# Nanobody mutations against translation initiation factor IF-1

The target is translation initiation factor IF-1 from Candidatus Absconditabacteria: MSNQDAIVVEGVVEKILGGGDYQIKIDDMDMVVKAYASGKIKKNNIKIIEGDRVQVELNEYDPQKGRIIYRSNISK

The starting nanobody, numbered sequentially along its chain: EVQLVESGGGLVQPGGSLRLSCTASGMIDRIFLMGWYRQAPGNQRELAATIFRAGVEIYADSVKGRFTISRDKNTVYLQMNSLKPEDTAVYYCHLLLPLGPYLTRHYWGQGTQVTVSS

Predicted starting complex, target first:
């Protein structure tokens, strides 16, 4: 699967939904999506909390369920 | 540069219908989604409807069952039925274009006024 076809947008974690899902407010699109942590996020034990800025990969076959691929709120 | 040309706005009585259209020009061969946002005076811009390249449609709750979005290549349409005064707004065409790995750009039309008034 080519990542060149994926759309990656940025957003802020509004709420931790449980069950591995997060509610994300997407910048500039007035859209709130549910997203799950990618395998890389889980494998690296990256903790995602409310207020974190994240990159979410949207899928044109399931556009209301994104995949968090990066957490970008850490300044270091 | 991508340009968006909108049409179809106007004045209509409550219960009436309008059909908006928007055609994208320029370097547009990989449009991921196209859609319509709306903004009434004093309010934030809000999503009305959007359609993904694969054909999946997303609607705001406030317009579900009344608005229908469709797309033919680089042209997007919004059929608005059963219009209400609260649908009065400037409607903006929007598209999302991937320009490279993890590089995504939004494009917006100039807007077309829809007024629903008795």
């Amino acid at each position: 699967m080519s990542n060149q076809d994926a759309i990656v947008v940025e957003g802020v974690v509004e709420k931790i939904l449980g069950g591995g899902d997060y509610q994300i407010k997407i910048d500039d699109m007035d859209m709130v999506v549910k997203a799950y942590a990618s395998g890389k996020i889980k494998k690296n034990n990256i903790k995602i909390i409310e207020g974190d800025r994240v990159q979410v990969e949207l899928n044109e076959y399931d556009p209301q369920k994104g995949r968090i691929i990066y957490r970008s709120n850490i300044s270091k | 540069e991508v340009q968006l040309v909108e049409s179809g706005g106007g004045l209509v009585q409550p219960g009436g219908s309008l059909r908006l259209s928007c055609t994208a020009s320029g370097m547009i061969d990989r449009i991921f989604l196209m859609g319509w946002y709306r903004q009434a005076p004093g309010n934030q811009r809000e999503l009305a409807a959007t359609i993904f390249r694969a054909g999946v449609e997303i609607y705001a709750d406030s317009v579900k069952g009344r608005f229908t979005i469709s797309r033919d290549k680089n042209t997007v349409y919004l059929q608005m039925n059963s219009l209400k005064p609260e649908d009065t707004a400037v409607y903006y065409c929007h598209l999302l274009l991937p320009l490279g790995p993890y590089l995504t750009r939004h494009y917006w039309g100039q807007g077309t006024q829809v007024t629903v008034s008795s």

All structures and binding effects described here are inferred by computation, not observed in experiments.

1. What does T104→S in the nanobody's CDR3 do? It is predicted to be harmless, and the starting design remains the incumbent, the best design so far. Like threonine, serine touches target I7 and hydrogen-bonds to the backbone of V8, so the extra methyl group seems dispensable here.

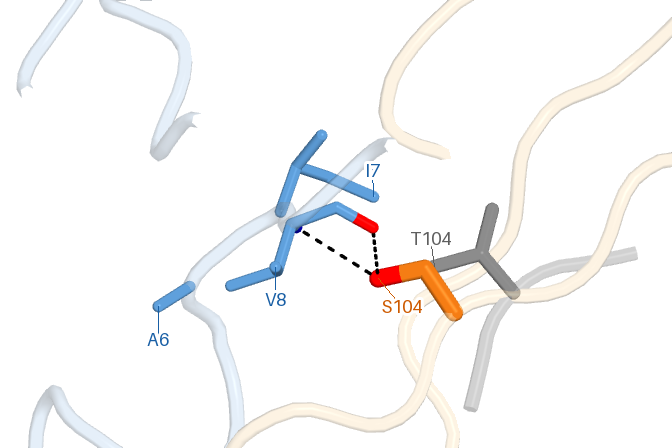
T104→S is shown beside target A6, I7 and V8, with the old side chain gray, the new one orange and target residues blue. These views use one predicted model apiece and draw its polar contacts as dashes; the description keeps to bonds found in a majority of the models.

2. How does P98→A + Y102→R, both in CDR3, fare? The mutant is predicted to bind more tightly and becomes the incumbent. Alanine only grazes target I7, where proline rested. Arginine keeps tyrosine's contact with target V8 and trades I69 for a hydrogen bond to Q55. Elsewhere, binder R53 gains a hydrogen bond to the target's Q4 backbone, while T104 loses its bond to V8. Neither mutation can be credited alone.

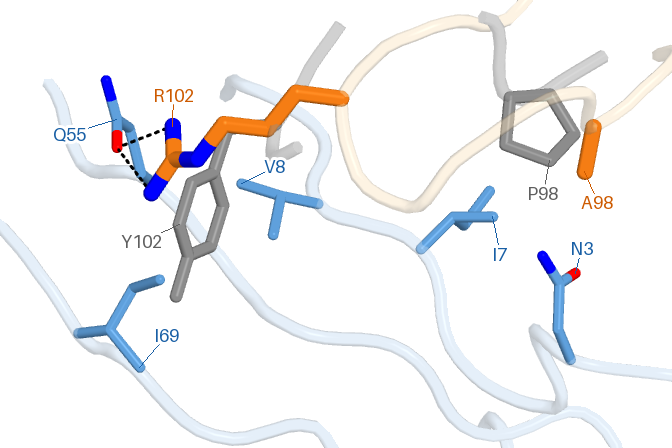
Y102→R + P98→A is shown with target N3, I7, V8, Q55 and I69.

3. What follows from A54→G in CDR2 together with T104→S? The pair is predicted to impair binding and is dropped. Alanine lay against target E60 and Y61, with its backbone hydrogen-bonded to E60; glycine loses that bond and hardly reaches either residue. Serine still meets target I7. A more flexible CDR2 may be the cost, although the pair does not isolate it.

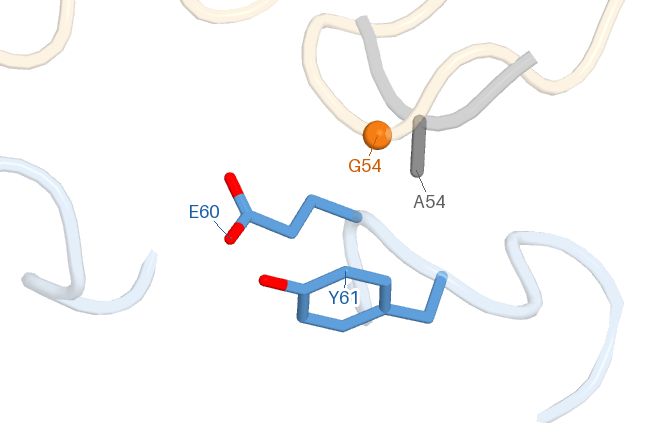
A54→G is shown with target E60 and Y61.

4. And I28→T in CDR1, paired with T104→S? This mutant is predicted to bind more weakly, so the incumbent stays. Neither side chain at binder position 28 steadily touches the target, and serine preserves the contact with target I7. Hydrogen bonds from binder R53, A54 and P101 disappear, but the contacts at the mutated sites do not explain why.

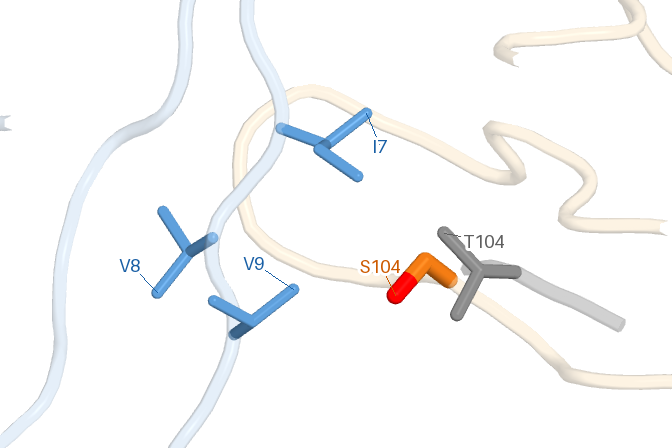
T104→S is shown with target I7, V8 and V9.

5. What is the effect of R102→T in CDR3? Predicted binding is essentially unchanged, and arginine is retained. Threonine still leans on target V8 but makes no hydrogen bond to Q55, which suggests that this bond contributes little.

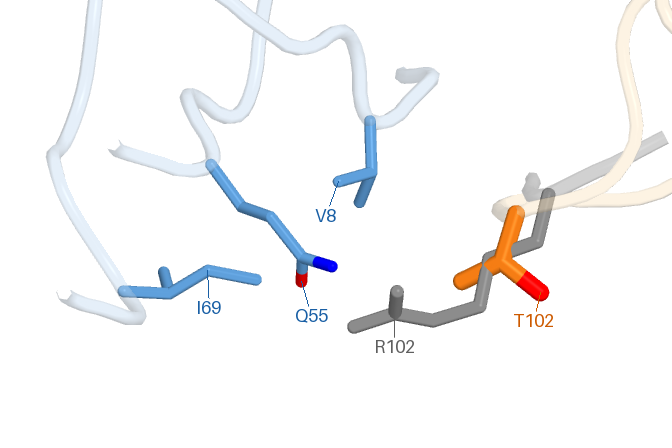
R102→T is shown with target V8, Q55 and I69.

6. What happens with F52→L + R53→K in CDR2, plus P101→A in CDR3? The mutant is predicted to bind much more weakly and is discarded. Leucine keeps phenylalanine's contact with target P63 but exchanges M31 for E60. Lysine loses arginine's salt bridge to target E60 and its hydrogen bond to the Q4 backbone. Alanine gives up proline's contact with target Q4 and its backbone bond to V8. Any of these losses could contribute.

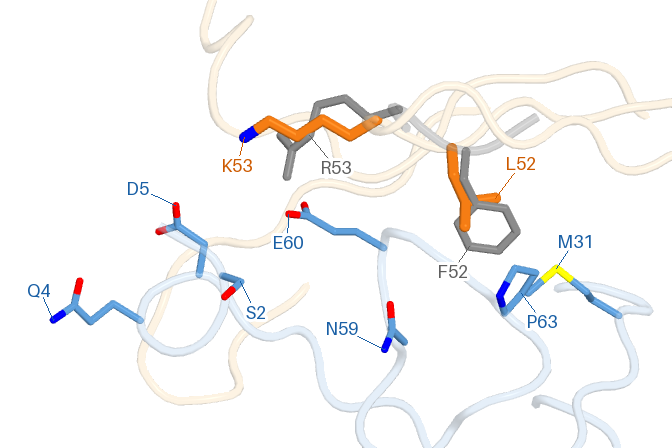
F52→L + R53→K is shown with nearby target residues including Q4, M31, E60 and P63.

7. How does CDR2 respond to F52→V + V56→I + I58→L? The combination is predicted to be very harmful, and the incumbent stands. Binder positions 52 and 58 both lose target M31, keeping only P63 and Q64 respectively. Position 56 leaves target P63 and just brushes Y61. All the replacements are hydrophobic, so shape and reach appear to matter as well as nonpolar character.

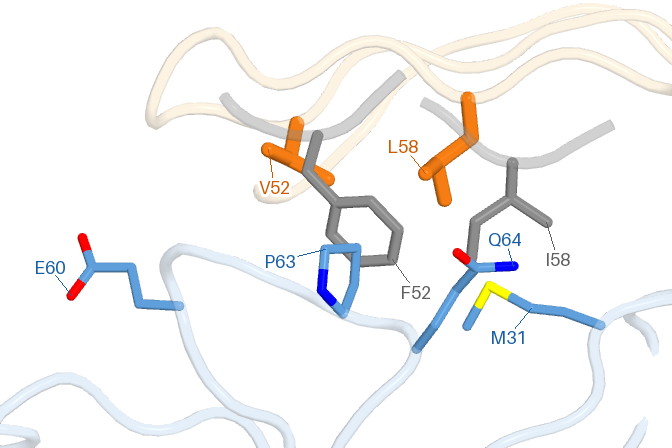
F52→V + I58→L is shown with target M31, E60, P63 and Q64.

8. What comes of F32→L + R53→K + L96→F, one mutation in each CDR? They are predicted to impair binding severely and are not kept. The ring at binder position 32 spanned target A6, I7 and E60, whereas leucine reaches only I7. Lysine preserves the salt bridge to target E60 but not the bond to Q4. Phenylalanine at 96 stays on target M29 and swaps I7 for V9. Poorer coverage of the target's N-terminal strand may be part of the cost.

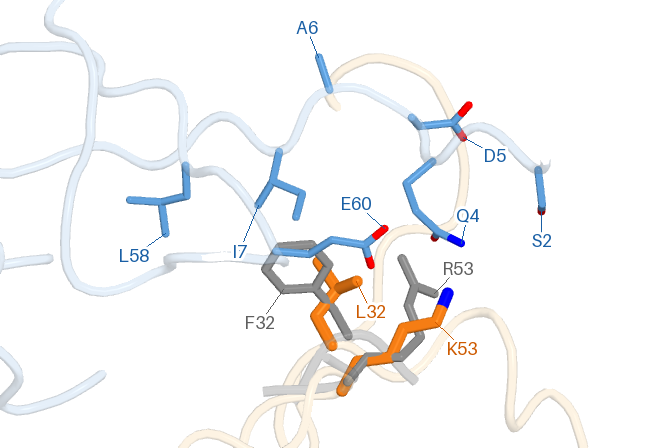
F32→L + R53→K is shown with nearby target residues including Q4, A6, I7 and E60.

9. What does A54→I do in CDR2? It is predicted to be harmful, so alanine stays. Isoleucine touches target Y61 but loses both the contact and the backbone hydrogen bond with E60. Neighboring binder R53 gains a salt bridge to target D5 while losing Q4. A bulky, branched side chain probably shifts the loop.

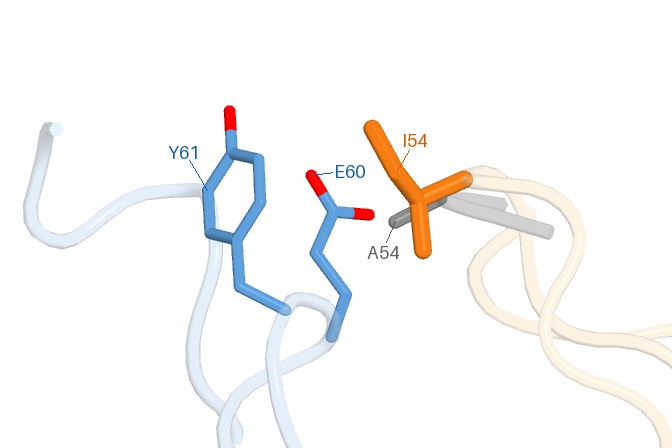
A54→I is shown with target E60 and Y61.

10. How does R30→D + L33→D in CDR1 turn out? Much weaker binding is predicted, and the incumbent is unchanged. Binder position 30 loses its faint touch on target N3, and position 33 retains only a trace of leucine's contact with target M29. Binder L47, in the framework, loses its backbone hydrogen bond to the target's D30. Added negative charge plausibly suits this acidic surface poorly, especially beside a nonpolar methionine.

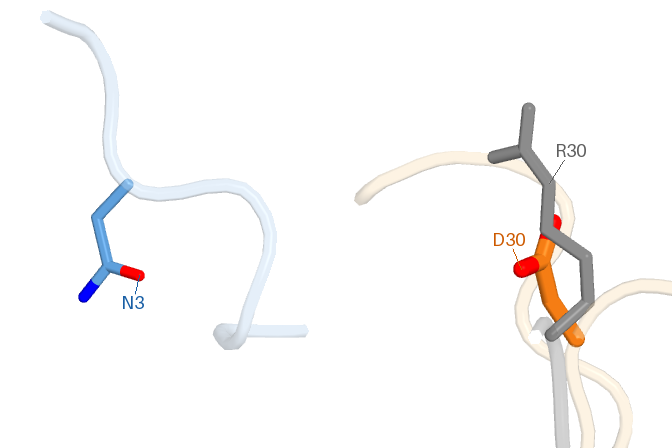
R30→D is shown with target N3.

11. What about A54→G in CDR2 with A98→R + T104→S in CDR3? This mutant is predicted to improve binding and takes over as the incumbent, carrying all three mutations. Where alanine only skimmed target I7, R98 lies along it and hydrogen-bonds to the backbones of N3 and A6. S104 keeps target I7 and bonds to the V8 backbone, while G54 again loosens its hold on E60 and Y61. Mutant 3 differs only in lacking R98, so the arginine accounts for the turnaround, probably because its long side chain can reach backbone carbonyls.

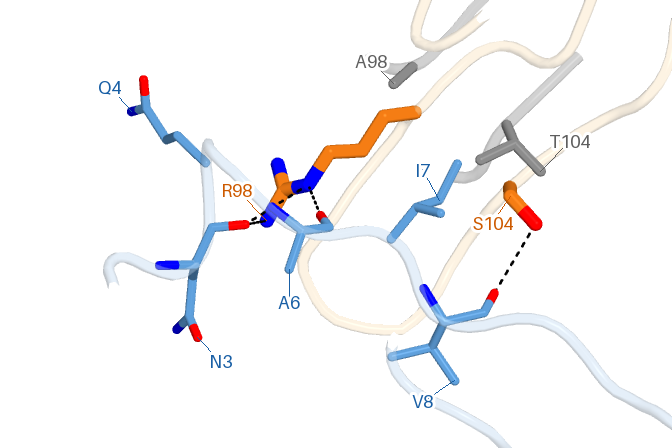
A98→R + T104→S is shown with target N3, Q4, A6, I7 and V8.

12. What results from F32→K + G54→R + H106→K, spread across the three CDRs? The set is predicted to be very harmful and is rejected. Previously, F32 covered target A6, I7 and E60, G54 grazed E60 and Y61, and H106 met D28 and M29. The mutant cannot be placed reliably on the target, so its contacts are unknown. Adding positive charge is apparently not enough, even against an acidic surface.

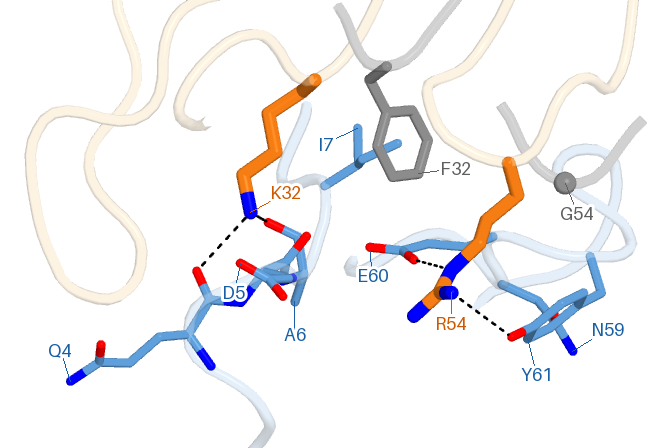
F32→K + G54→R is shown with nearby target residues including A6, I7, E60 and Y61.

13. What does L33→A in CDR1 bring? The mutant is predicted to bind more tightly and is the new incumbent. Alanine makes far less contact with target M29 than leucine did, but binder F52 and L96 now both meet M29, and L96 also reaches target V9. A small, uncharged side chain seems to leave room for its neighbors to close around the methionine.

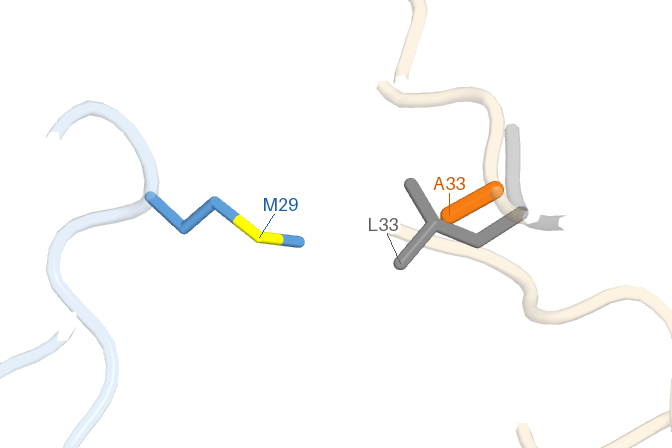
L33→A is shown with target M29.

14. How does F52→M in CDR2 compare? It is predicted to impair binding, and phenylalanine is kept. The ring touched target M29, M31 and P63, whereas methionine holds only P63. A broad, rigid side chain appears to span this nonpolar patch better than a narrow, flexible one.

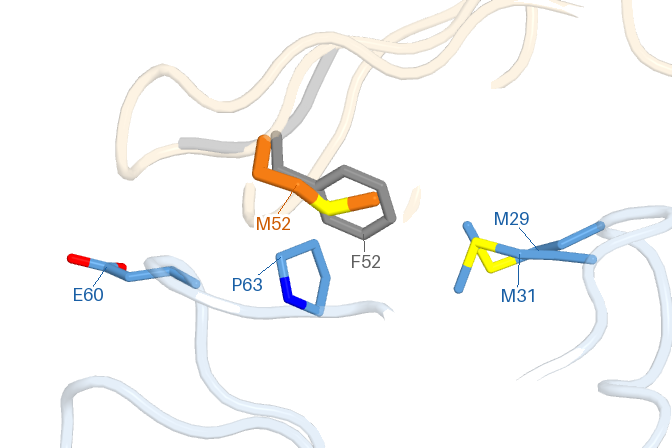
F52→M is shown with target M29, M31, E60 and P63.

15. What is the outcome of F32→D + I58→S + H106→I, again one in each CDR? The mutant is predicted to bind far more weakly and is set aside. Aspartate keeps target I7 but loses the ring's contacts with D5, A6 and E60, and it brings negative charge near those acidic residues. Serine lets go of target Q64, and isoleucine keeps D28 but loses M29. The blame cannot be divided among them.

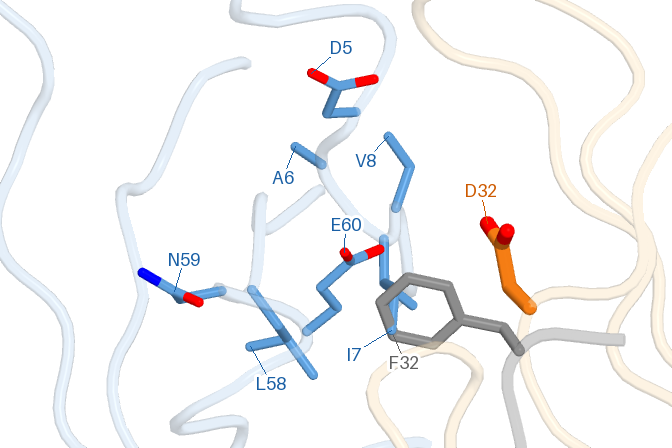
F32→D is shown with nearby target residues including D5, A6, I7 and E60.

16. What does R102→I do in CDR3? It is predicted to be neutral, and the incumbent remains. Arginine here rests against target I69, while isoleucine has only glancing contact with V8 and I69. Together with mutant 5, this suggests a tolerant position.

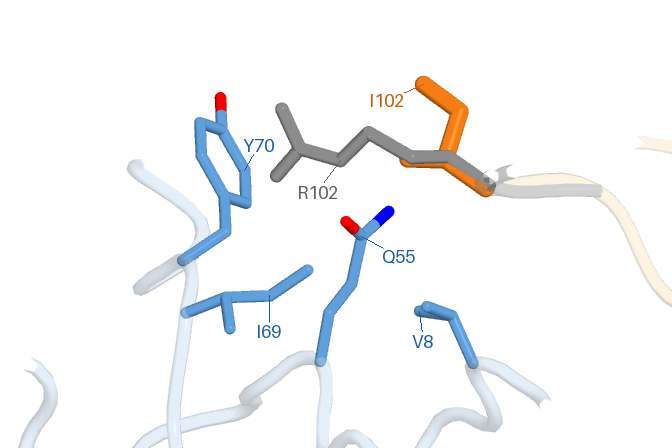
R102→I is shown with target V8, Q55, I69 and Y70.

The best design overall is mutant 13, which carries L33→A + A54→G + P98→R + Y102→R + T104→S. It is predicted to bind much more tightly than the starting nanobody, with a confidently modelled interface.

Its sequence is: EVQLVESGGGLVQPGGSLRLSCTASGMIDRIFAMGWYRQAPGNQRELAATIFRGGVEIYADSVKGRFTISRDKNTVYLQMNSLKPEDTAVYYCHLLLRLGPRLSRHYWGQGTQVTVSS

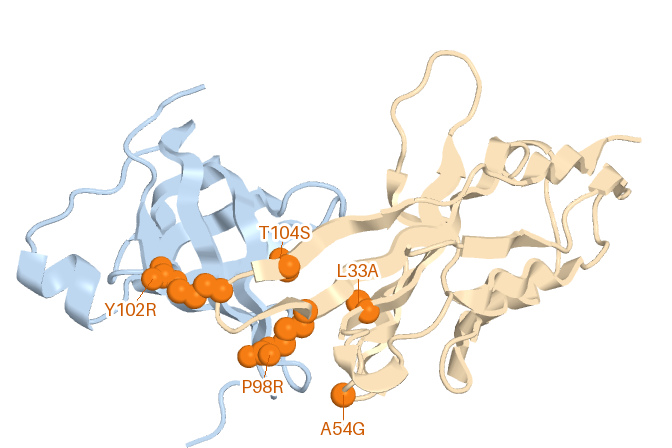
The final complex is shown with the target pale blue, the binder pale orange and side chains that differ from the start as orange spheres.

The predictions favor a binder that covers the target's N-terminal strand around I7 and surrounds M29. At the strand, they favor arginine at binder position 98 to reach the backbone, alongside the F32 ring and a small hydroxyl side chain at 104. Around target M29, they favor an aromatic ring at binder position 52 and a small, uncharged residue at 33, with L96, H106 and framework Y37 completing the contact. Binder R53 links target E60 to the Q4 backbone, while V56 and I58 meet the target loop bearing P63 and Q64. Binder position 102 accepts varied side chains.

The predictions disfavor bulk at binder position 54 and loss of the ring at 52. Replacing F32 or R53 and adding aspartates to CDR1 also look unfavorable, though these changes were tested only in combination with others.